The target is an unannotated protein from Actinomycetota, possibly a single domain of it.

Target sequence: MAMKIRQRGWSVVRVEGLSMIPTLAPDERALVHWGAEVGLGDVVVARRMDRPELLLVKRLVRSEGDGWWLEGDNPGASDDSRAFGAVETDAVIGKVVARWAGWKFVRL

Starting nanobody, numbered sequentially rather than by an antibody scheme: QVQLVESGGGLVQAGGSLRLSCAASGSISNFWLVGWYRQAPGKQRELVAAILIGGETEYADSVKGRFTLSRDNAKNTVYLQMNSLKPEDTAVYYCNVMGEDEYWGQGTQVTVSS

Modelled complex:
């Protein structure tokens, strides 16, 4: 099995795109806990099986079937489960736990 | 609950140095951020320096090259070495740890005179 981007650990990542405004804005830095357990309401990092090179940052809204229903906080700019349905649980590979908000590091 | 106690503040002339210490009553190794903020009169509190849980350090642009953050996990203590101090560094300095819970110290005054 090829290794995913990370199995465990922590990274600071740069937010791209508009789908999580106002929770995460483009070019903000955020702290990701790779491999963390996730739950409803968490902001998560996911990778779809059909597009393994693309990482998505979305909110975990609910469970649906055997998977997770993911939505961007900015619905007008988000391509998410409203279009492609729930993702499998193993598609969620990390949790975004904090962001850099100007002068402060803020918990999500 | 974790309690944080700062020490090492005081009055120093511009160009001088101070070392701030923050002693924690318990382990701080699992917090996402451990570091220092400061607040000058009439201004918003701002991050000065932090160690993130992944090992990355962050410094405000205004202190880079002058301030050095370190910690001793065995002693549950965080240090801020402040060199080449300027009057603009005058502020109350606060120790902070943030993760699932967030804790602050009471603050220690640093005053840099011309």
């Amino acid at each position: 099995m090829a290794m995913k981007i990370r199995q465990r650990g922590w990274s600071v990542v740069r937010v791209e795109g508009l789908s999580m405004i106002p929770t995460l804005a483009p070019d903000e830095r955020a702290l990701v806990h790779w491999g963390a357990e996730v739950g409803l309401g968490d902001v998560v990092v996911a990778r779809r099986m059909d597009r393994p090179e693309l990482l998505l940052v979305k909110r975990l809204v609910r469970s649906e079937g055997d998977g997770w229903w993911l939505e961007g906080d900015n619905p007008g700019a988000s391509d998410d489960s409203r279009a492609f349905g729930a993702v499998e649980t193993d598609a969620v590979i990390g949790k975004v736990v904090a962001r850099w908000a100007g002068w402060k590091f803020v918990r999500l | 609950q974790v309690q944080l106690v700062e020490s090492g503040g005081g009055l120093v002339q511009a160009g001088g140095s101070l070392r701030l210490s923050c002693a924690a009553s318990g382990s701080i190794s699992n917090f996402w951020l451990v570091g220092w903020y400061r607040q000058a009169p009439g201004k918003q509190r701002e991050l000065v320096a932090a160690i993130l849980i992944g090992g990355e350090t962050e410094y405000a642009d205004s202190v880079k090259g002058r301030f050095t953050l370190s910690r001793d996990n065995a002693k549950n203590t965080v240090y801020l070495q402040m060199n080449s101090l300027k009057p603009e560094d005058t502020a109350v300095y606060y120790c902070n740890v943030m993760g699932e819970d967030e804790y602050w110290g009471q603050g220690t005054q640093v005053t840099v005179s011309s």

All structures and binding effects described here are computed predictions, not laboratory measurements.

## Variant 1: I53W+E100Y

The prediction marks I53W+E100Y as a heavy loser for binding the target. In the parent sequence, CDR2 Ile53 rests against target Trp10, and CDR3 Glu100 grazes target Arg107. With bulky aromatics at both positions, the binder cannot be placed reliably, so neither edit can be singled out.

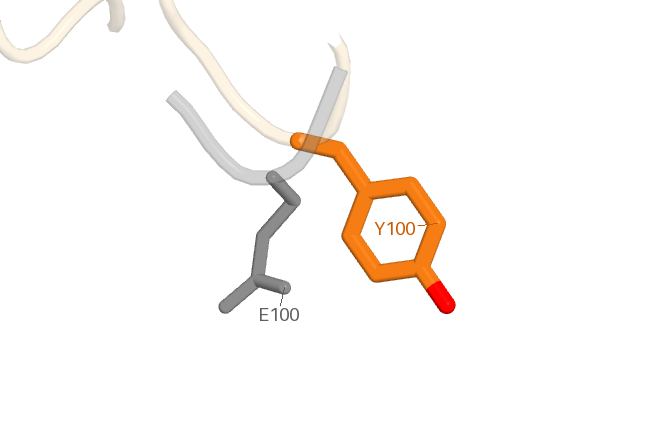
E100Y laid onto the parent's pose, with no target residue near enough to draw; close-ups show old side chains in gray, new ones in orange and target residues in blue. Throughout, dashed lines are the polar contacts of just the one model drawn; the description keeps to bonds found in a majority of the models.

## Variant 2: L33F+E100Q

In this binder, L33F+E100Q leaves predicted binding about the same. Like the leucine before it, CDR1 Phe33 meets target Phe105, and it also reaches target Leu31. Binder Gln100 skims target Arg107 as the glutamate does. The added hydrophobic contact brings no net gain, and the parent sequence stays.

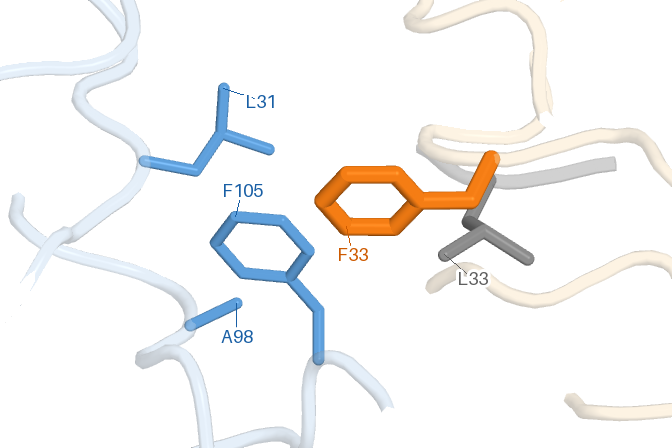
L33F with target Leu31, Ala98 and Phe105.

## Variant 3: L33E+L52M

Following L33E+L52M, the modelled complex shows improved binding. Both binder leucines contact only target Phe105. Glu33 keeps that contact, hydrogen-bonds to the Phe105 backbone, touches target Trp100 and forms a salt bridge with target Lys104. The longer, flexible Met52 in CDR2 spreads across target Val12, Arg29, Trp100 and Phe105. Either edit could explain the gain, and both enter the parent sequence.

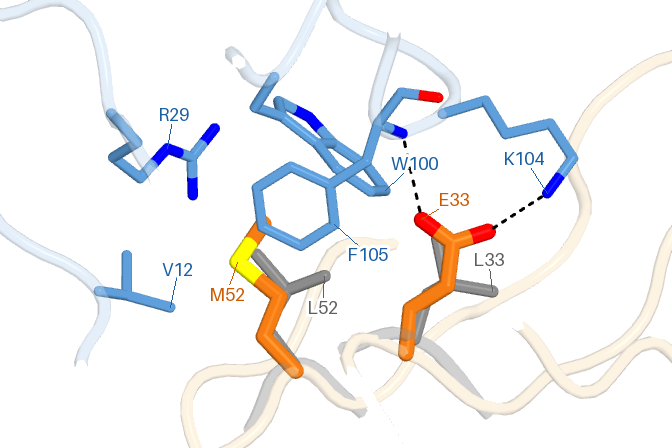
L33E+L52M with target Val12, Arg29, Trp100, Lys104 and Phe105, the old binder laid onto the new pose.

## Variant 4: E56Y+E100H+E102F

One would expect E56Y+E100H+E102F to bind far more weakly than the parent sequence. There, CDR2 Glu56 pairs with target Arg14 and Arg29, and CDR3 Glu102 with target Lys104, while binder Glu100 touches target Trp10 and bonds to Arg107 through its backbone. The variant yields no trustworthy complex, plausibly because it removes acids that complement these basic residues.

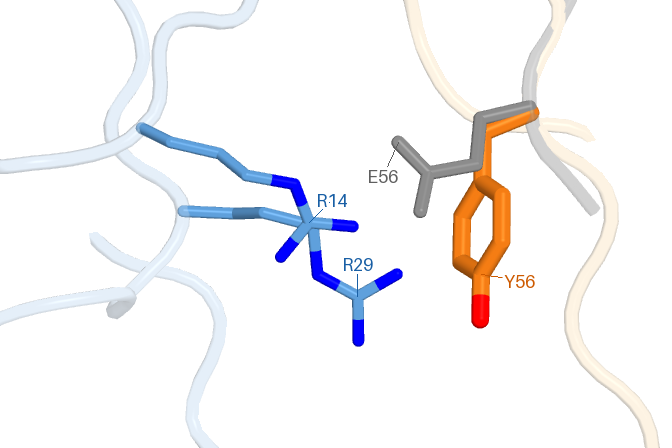
E56Y laid onto the parent's pose, with target Arg14 and Arg29.

## Variant 5: E33V+M98L+E102D

E33V+M98L+E102D is a predicted improvement on the parent sequence. Binder Val33 gives up the glutamate's polar bonds and retains only target Phe105. In CDR3, Leu98 extends the methionine's contact with target Phe105 to Val106, and the shorter Asp102 preserves the salt bridge to target Lys104. A closer hydrophobic fit may outweigh the lost bonds. All three edits are carried forward.

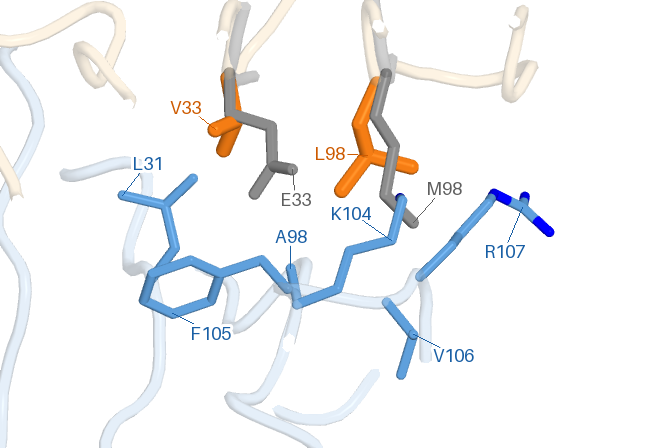
E33V+M98L with target Leu31, Lys104, Phe105 and Val106, the old binder laid onto the new pose.

## Variant 6: V33I+E58R

V33I+E58R comes out as a major loser in predicted binding. The edits enlarge binder Val33 beside target Phe105 and reverse the charge of CDR2 Glu58, the salt-bridge partner of target Arg29. No dependable binding arrangement emerges. Repulsion between arginines is plausible, although the isoleucine may contribute.

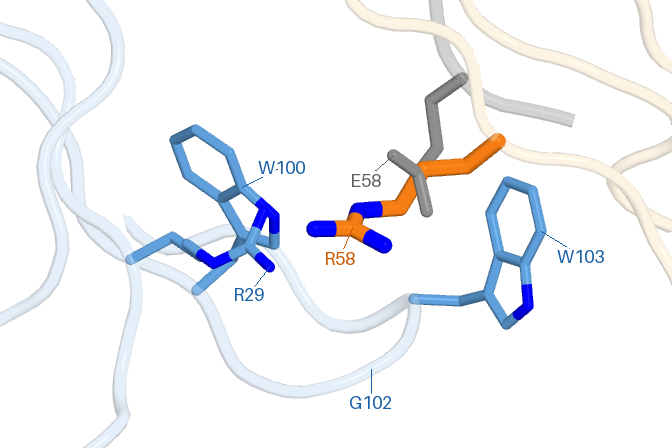
E58R with target Arg29, Trp100 and Trp103.

## Variant 7: N96D+L98A+D102E

In this binder, N96D+L98A+D102E sharply reduces predicted binding. In the parent's CDR3, Asn96 hydrogen-bonds to target Lys104, Asp102 pairs with the same lysine, and Leu98 covers target Phe105 and Val106. None of the replacements holds a lasting contact. Since Glu102 forms the salt bridge in earlier designs, the added charge at 96 or the shortened side chain at 98 seems the likelier cause.

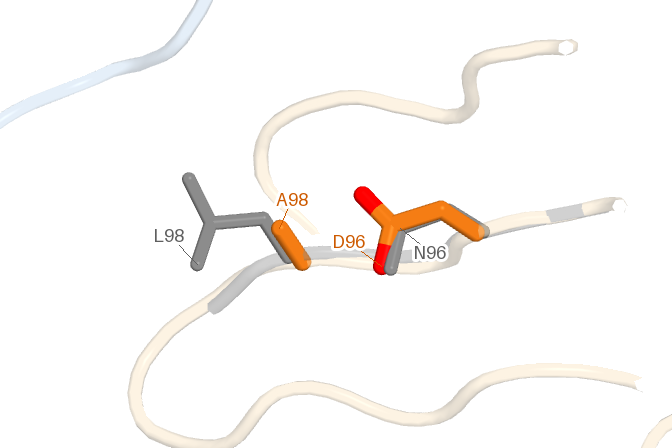
N96D+L98A, the old binder laid onto the new pose, with no target residue near enough to draw.

## Variant 8: V33L+L98W

Following V33L+L98W, the complex shows impaired binding in the prediction. Binder Leu33 still meets target Phe105, and Trp98 adds target Ala98 and Arg107 to the leucine's contacts. However, framework Tyr37 and Arg45 lose target Trp103, and Tyr37 also loses target Lys104. The extra bulk may ease the framework away from this target loop.

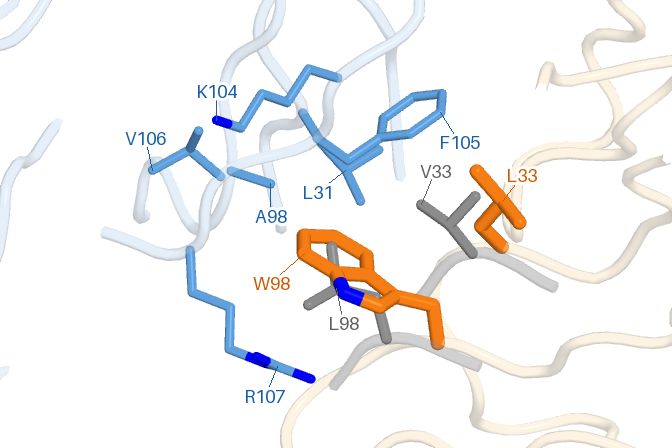
V33L+L98W with target Ala98, Phe105, Val106 and Arg107.

## Variant 9: G54W+T57I

G54W+T57I would be expected to bind more tightly than the parent sequence. CDR2 Gly54 only brushes target Trp10, whereas Trp54 lies across target Trp10, Val12 and Leu31, a hydrophobic strand surface suited to a broad ring. Binder Trp32 gains target Ala98, though contacts with target Val12 from Met52 and Glu56, and with Val106 from Leu98, lapse. Binder position 57 has no persistent contact before or after, so the tryptophan is the likelier contributor, though not tested alone. Both edits join the parent sequence.

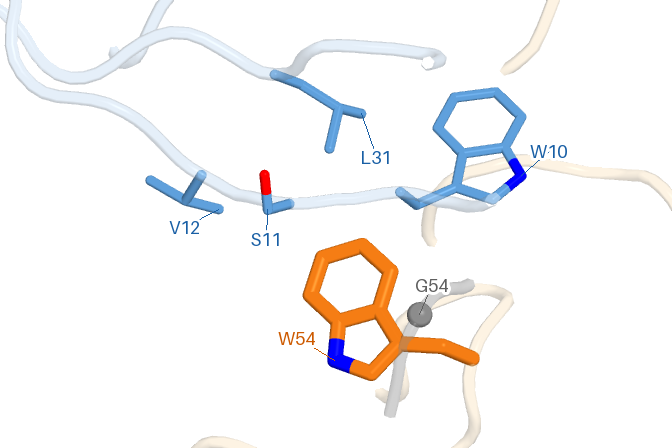
G54W with target Trp10, Ser11, Val12 and Leu31.

## Variant 10: L98F+D102T

L98F+D102T is a large predicted regression from the parent sequence. Binder Phe98 reaches beyond target Phe105 to Ala98, Val106 and Arg107, while Thr102 trades the salt bridge with target Lys104 for a hydrogen bond to Arg107. As in the Trp98 variant, framework Tyr37 and Arg45 lose their packing against the target loop. A wider footprint at 98 apparently does not offset these losses.

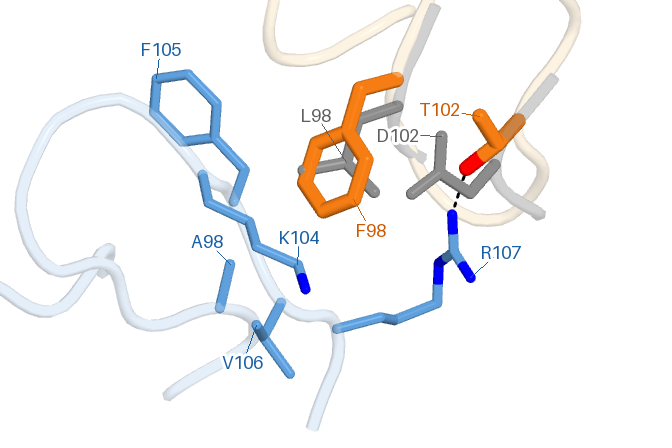
L98F+D102T with target Ala98, Lys104, Phe105, Val106 and Arg107.

## Variant 11: I53T+N96D

The prediction makes I53T+N96D a loser by a wide margin. The smaller, polar Thr53 of the binder loses target Trp10, and Asp96 loses the asparagine's hydrogen bond to target Lys104. The binder shifts, taking Val33 off target Phe105. Either lost contact could start this movement.

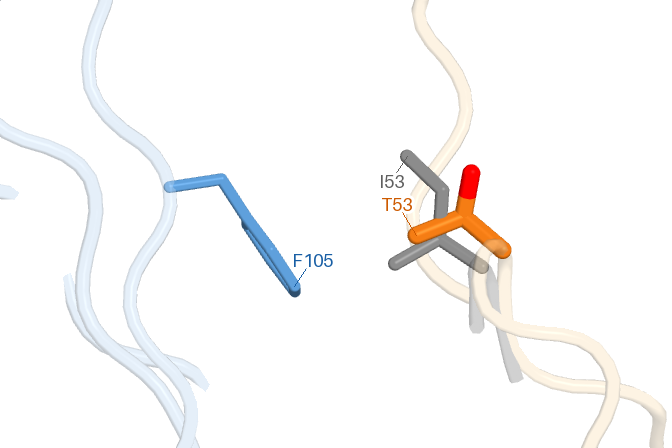
I53T with target Phe105, the old binder laid onto the new pose.

## Variant 12: N96D+G99A

In this binder, N96D+G99A greatly reduces modelled binding. The nanobody adopts another orientation: Asp96 has no stable partner, and Ala99 grazes target Val12, whereas Gly99 lies by target Arg107. Aspartate might seem a natural match for target Lys104, yet again no salt bridge forms. Losing glycine's backbone freedom may also matter.

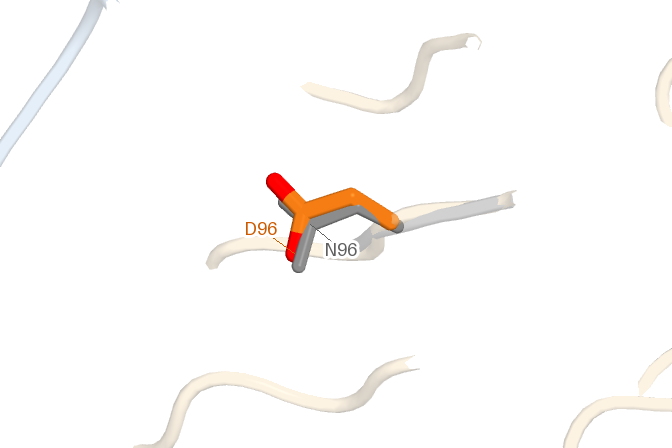
N96D, the old binder laid onto the new pose, with no target residue near enough to draw.

## Variant 13: L98I+D102Q

Following L98I+D102Q, the computed complex shows severely impaired binding. The binder settles differently, with Ile98 against target Trp10 instead of Phase105's side of the site, and Gln102 leaving target Lys104 for Ser11 and the Trp10 backbone. Isoleucine keeps leucine's size but branches nearer the backbone, and glutamine lacks the charge, so shape and electrostatics may both contribute.

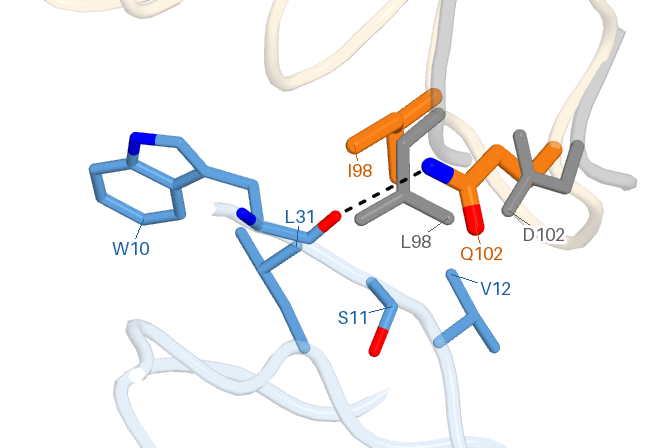
L98I+D102Q with target Trp10, Ser11, Val12 and Leu31, the old binder laid onto the new pose.

## Variant 14: L98S+D102N

One would expect L98S+D102N to bind much more weakly than the parent sequence. Serine removes the hydrophobic cover for target Phe105, and asparagine neutralizes the partner of target Lys104. In the resulting new orientation, both binder residues only skim target Trp10, with Asn102 also near target Ser11.

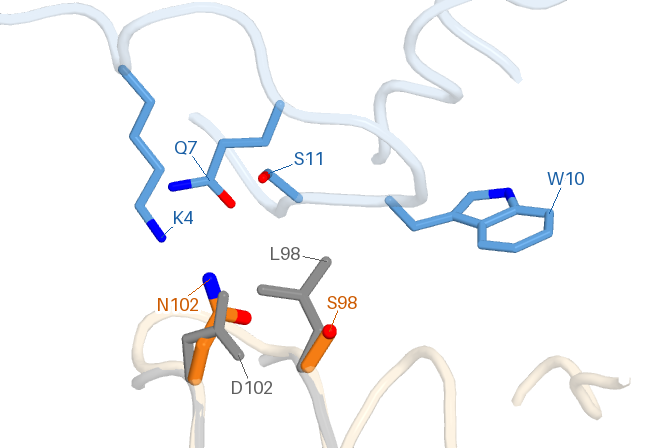
L98S+D102N with target Lys4, Gln7, Trp10 and Ser11, the old binder laid onto the new pose.

## Variant 15: V33I+L98M

V33I+L98M is a steep predicted regression from the parent sequence. Both binder positions lose target Phe105, and as the binder slides, Asn96 and Asp102 release target Lys104. Met98 reaches Phe105 in earlier designs, which casts suspicion on Ile33 or the combination. Size alone is no explanation, since leucine and phenylalanine at 33 both keep that contact.

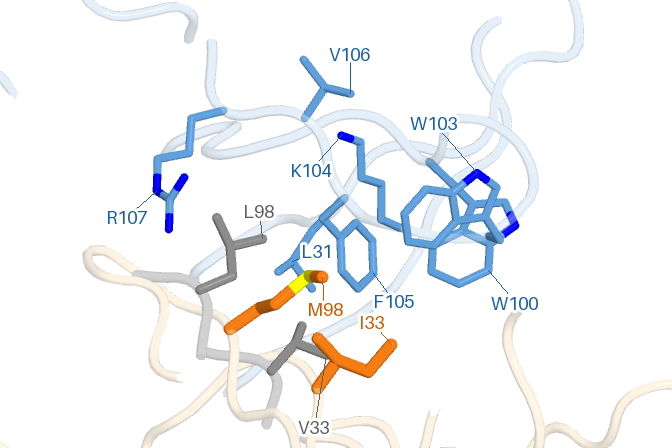
V33I+L98M with target Leu31, Trp103, Lys104 and Phe105.

## Variant 16: G99M+E100R

G99M+E100R is predicted to be a heavy loser for binding. Binder position 99 still grazes target Arg107, position 100 keeps its backbone bond to it, and Asp101 gains a salt bridge there. Binder Trp32, however, loses target Ala98 and Arg107. A stiffer loop or the new positive charge may be responsible, but the contacts do little to explain so large a drop.

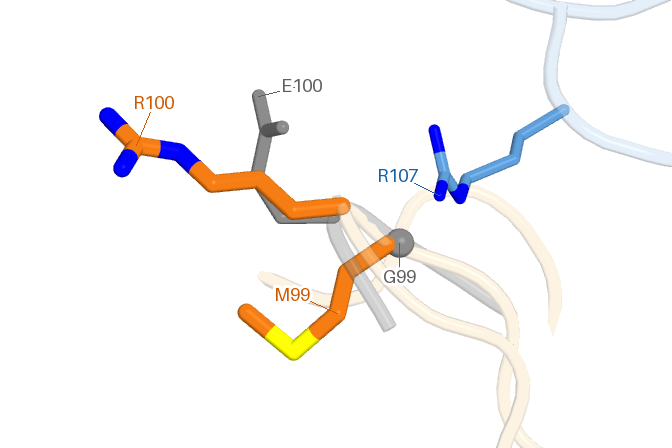
G99M+E100R with target Arg107.

## Variant 17: N96D+L98V

In this binder, N96D+L98V strongly reduces predicted binding. The nanobody reorients, so that Asp96 pairs with target Arg6 rather than Lys104, and the shorter Val98 meets target Ser11 rather than Phe105. Every variant containing Asp96 loses its Lys104 bond, suggesting that the neutral amide suits this position better.

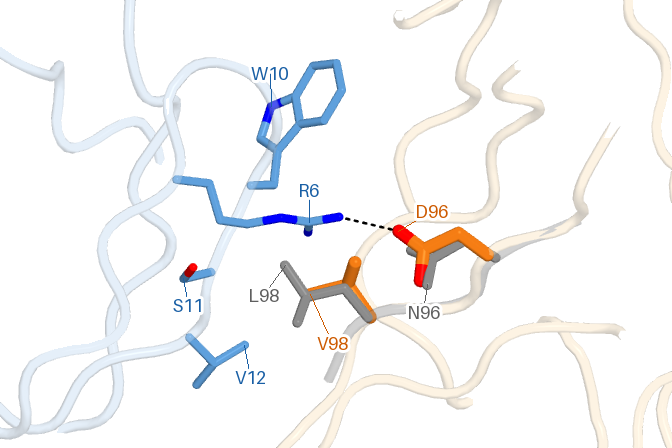
N96D+L98V with target Arg6, Trp10, Ser11 and Val12, the old binder laid onto the new pose.

## Variant 18: E58L+N96W+G99R

Following E58L+N96W+G99R, predicted binding is drastically impaired. The edits remove the binder's Glu58 salt bridge to target Arg29 and its Asn96 hydrogen bond to target Lys104, and add a positive charge near target Arg107. No credible complex is obtained, so their separate effects are unresolved.

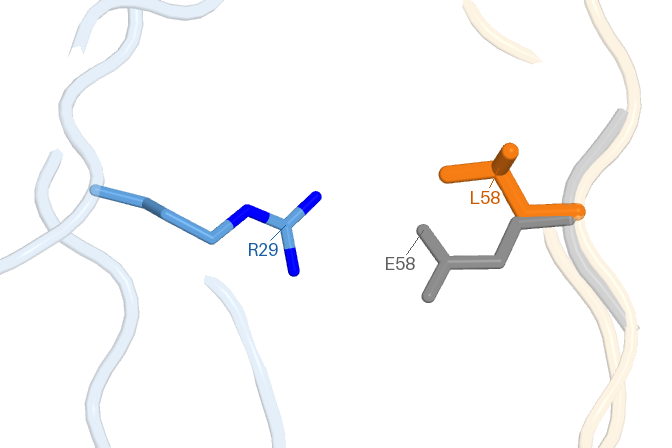
E58L laid onto the parent's pose, with target Arg29.

## Variant 19: W54V+G99R

W54V+G99R would be expected to bind more weakly than the parent sequence. Binder Val54 keeps target Trp10 and Val12 and adds Ser11, but cedes target Leu31 to binder Ile53. Arg99 loses the glycine's light contact with target Arg107, and binder Trp32 again loses target Ala98 and Arg107. Reduced hydrophobic coverage and the altered CDR3 are both plausible causes.

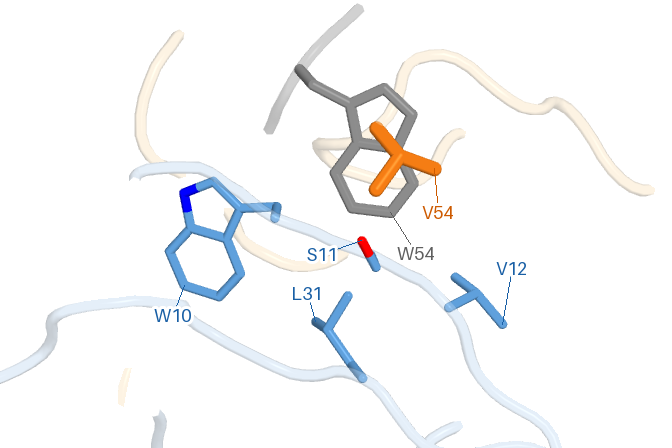
W54V with target Trp10, Ser11, Val12 and Leu31.

## Final design and target preferences

Variant 9 is the best overall, with a confidently modelled interface and predicted binding far better than the starting nanobody's. Its net edits are L33V+L52M+G54W+T57I+M98L+E102D.

Final sequence: QVQLVESGGGLVQAGGSLRLSCAASGSISNFWVVGWYRQAPGKQRELVAAIMIWGEIEYADSVKGRFTLSRDNAKNTVYLQMNSLKPEDTAVYYCNVLGEDDYWGQGTQVTVSS

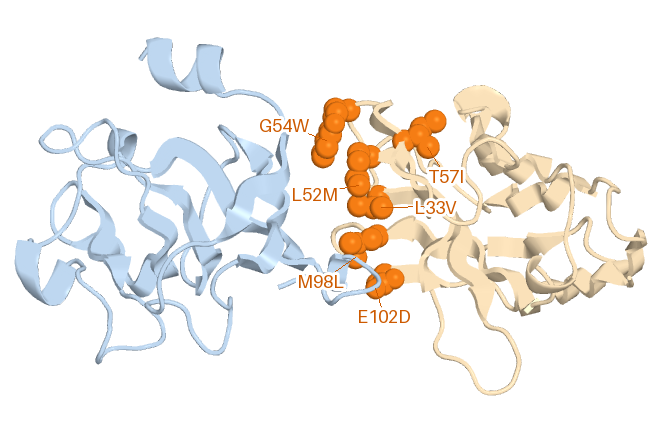
The whole final complex, with the target in pale blue, the binder in pale orange and side chains that differ from the start as orange spheres.

The predictions favor hydrophobic coverage of the target's strands. Binder Trp32 spans target Trp10, Leu31, Val97, Ala98 and Arg107, with Ile53 against Trp10 and a large aromatic at 54 over Trp10, Val12 and Leu31. Target Phe105 is best served by nonaromatic hydrophobic side chains: binder Val33, Met52 and Leu98. Framework Tyr37, Arg45 and Trp104 hold the target loop at Trp103 and Lys104.

The favored polar partners are binder Glu58 for target Arg29, an acid at 102 and neutral Asn96 for target Lys104, and the backbone of 100 for target Arg107, next to a retained Gly99.

Because the edits come in combinations, the cautions are inferences. The predictions disfavor removing the acids at binder positions 58 and 102, and placing aspartate at 96, isoleucine at 33, or arginine at 58, 99 or 100. They also disfavor small, beta-branched or aromatic residues at 98, where additional contacts are of little use if the framework loses its packing against the target loop.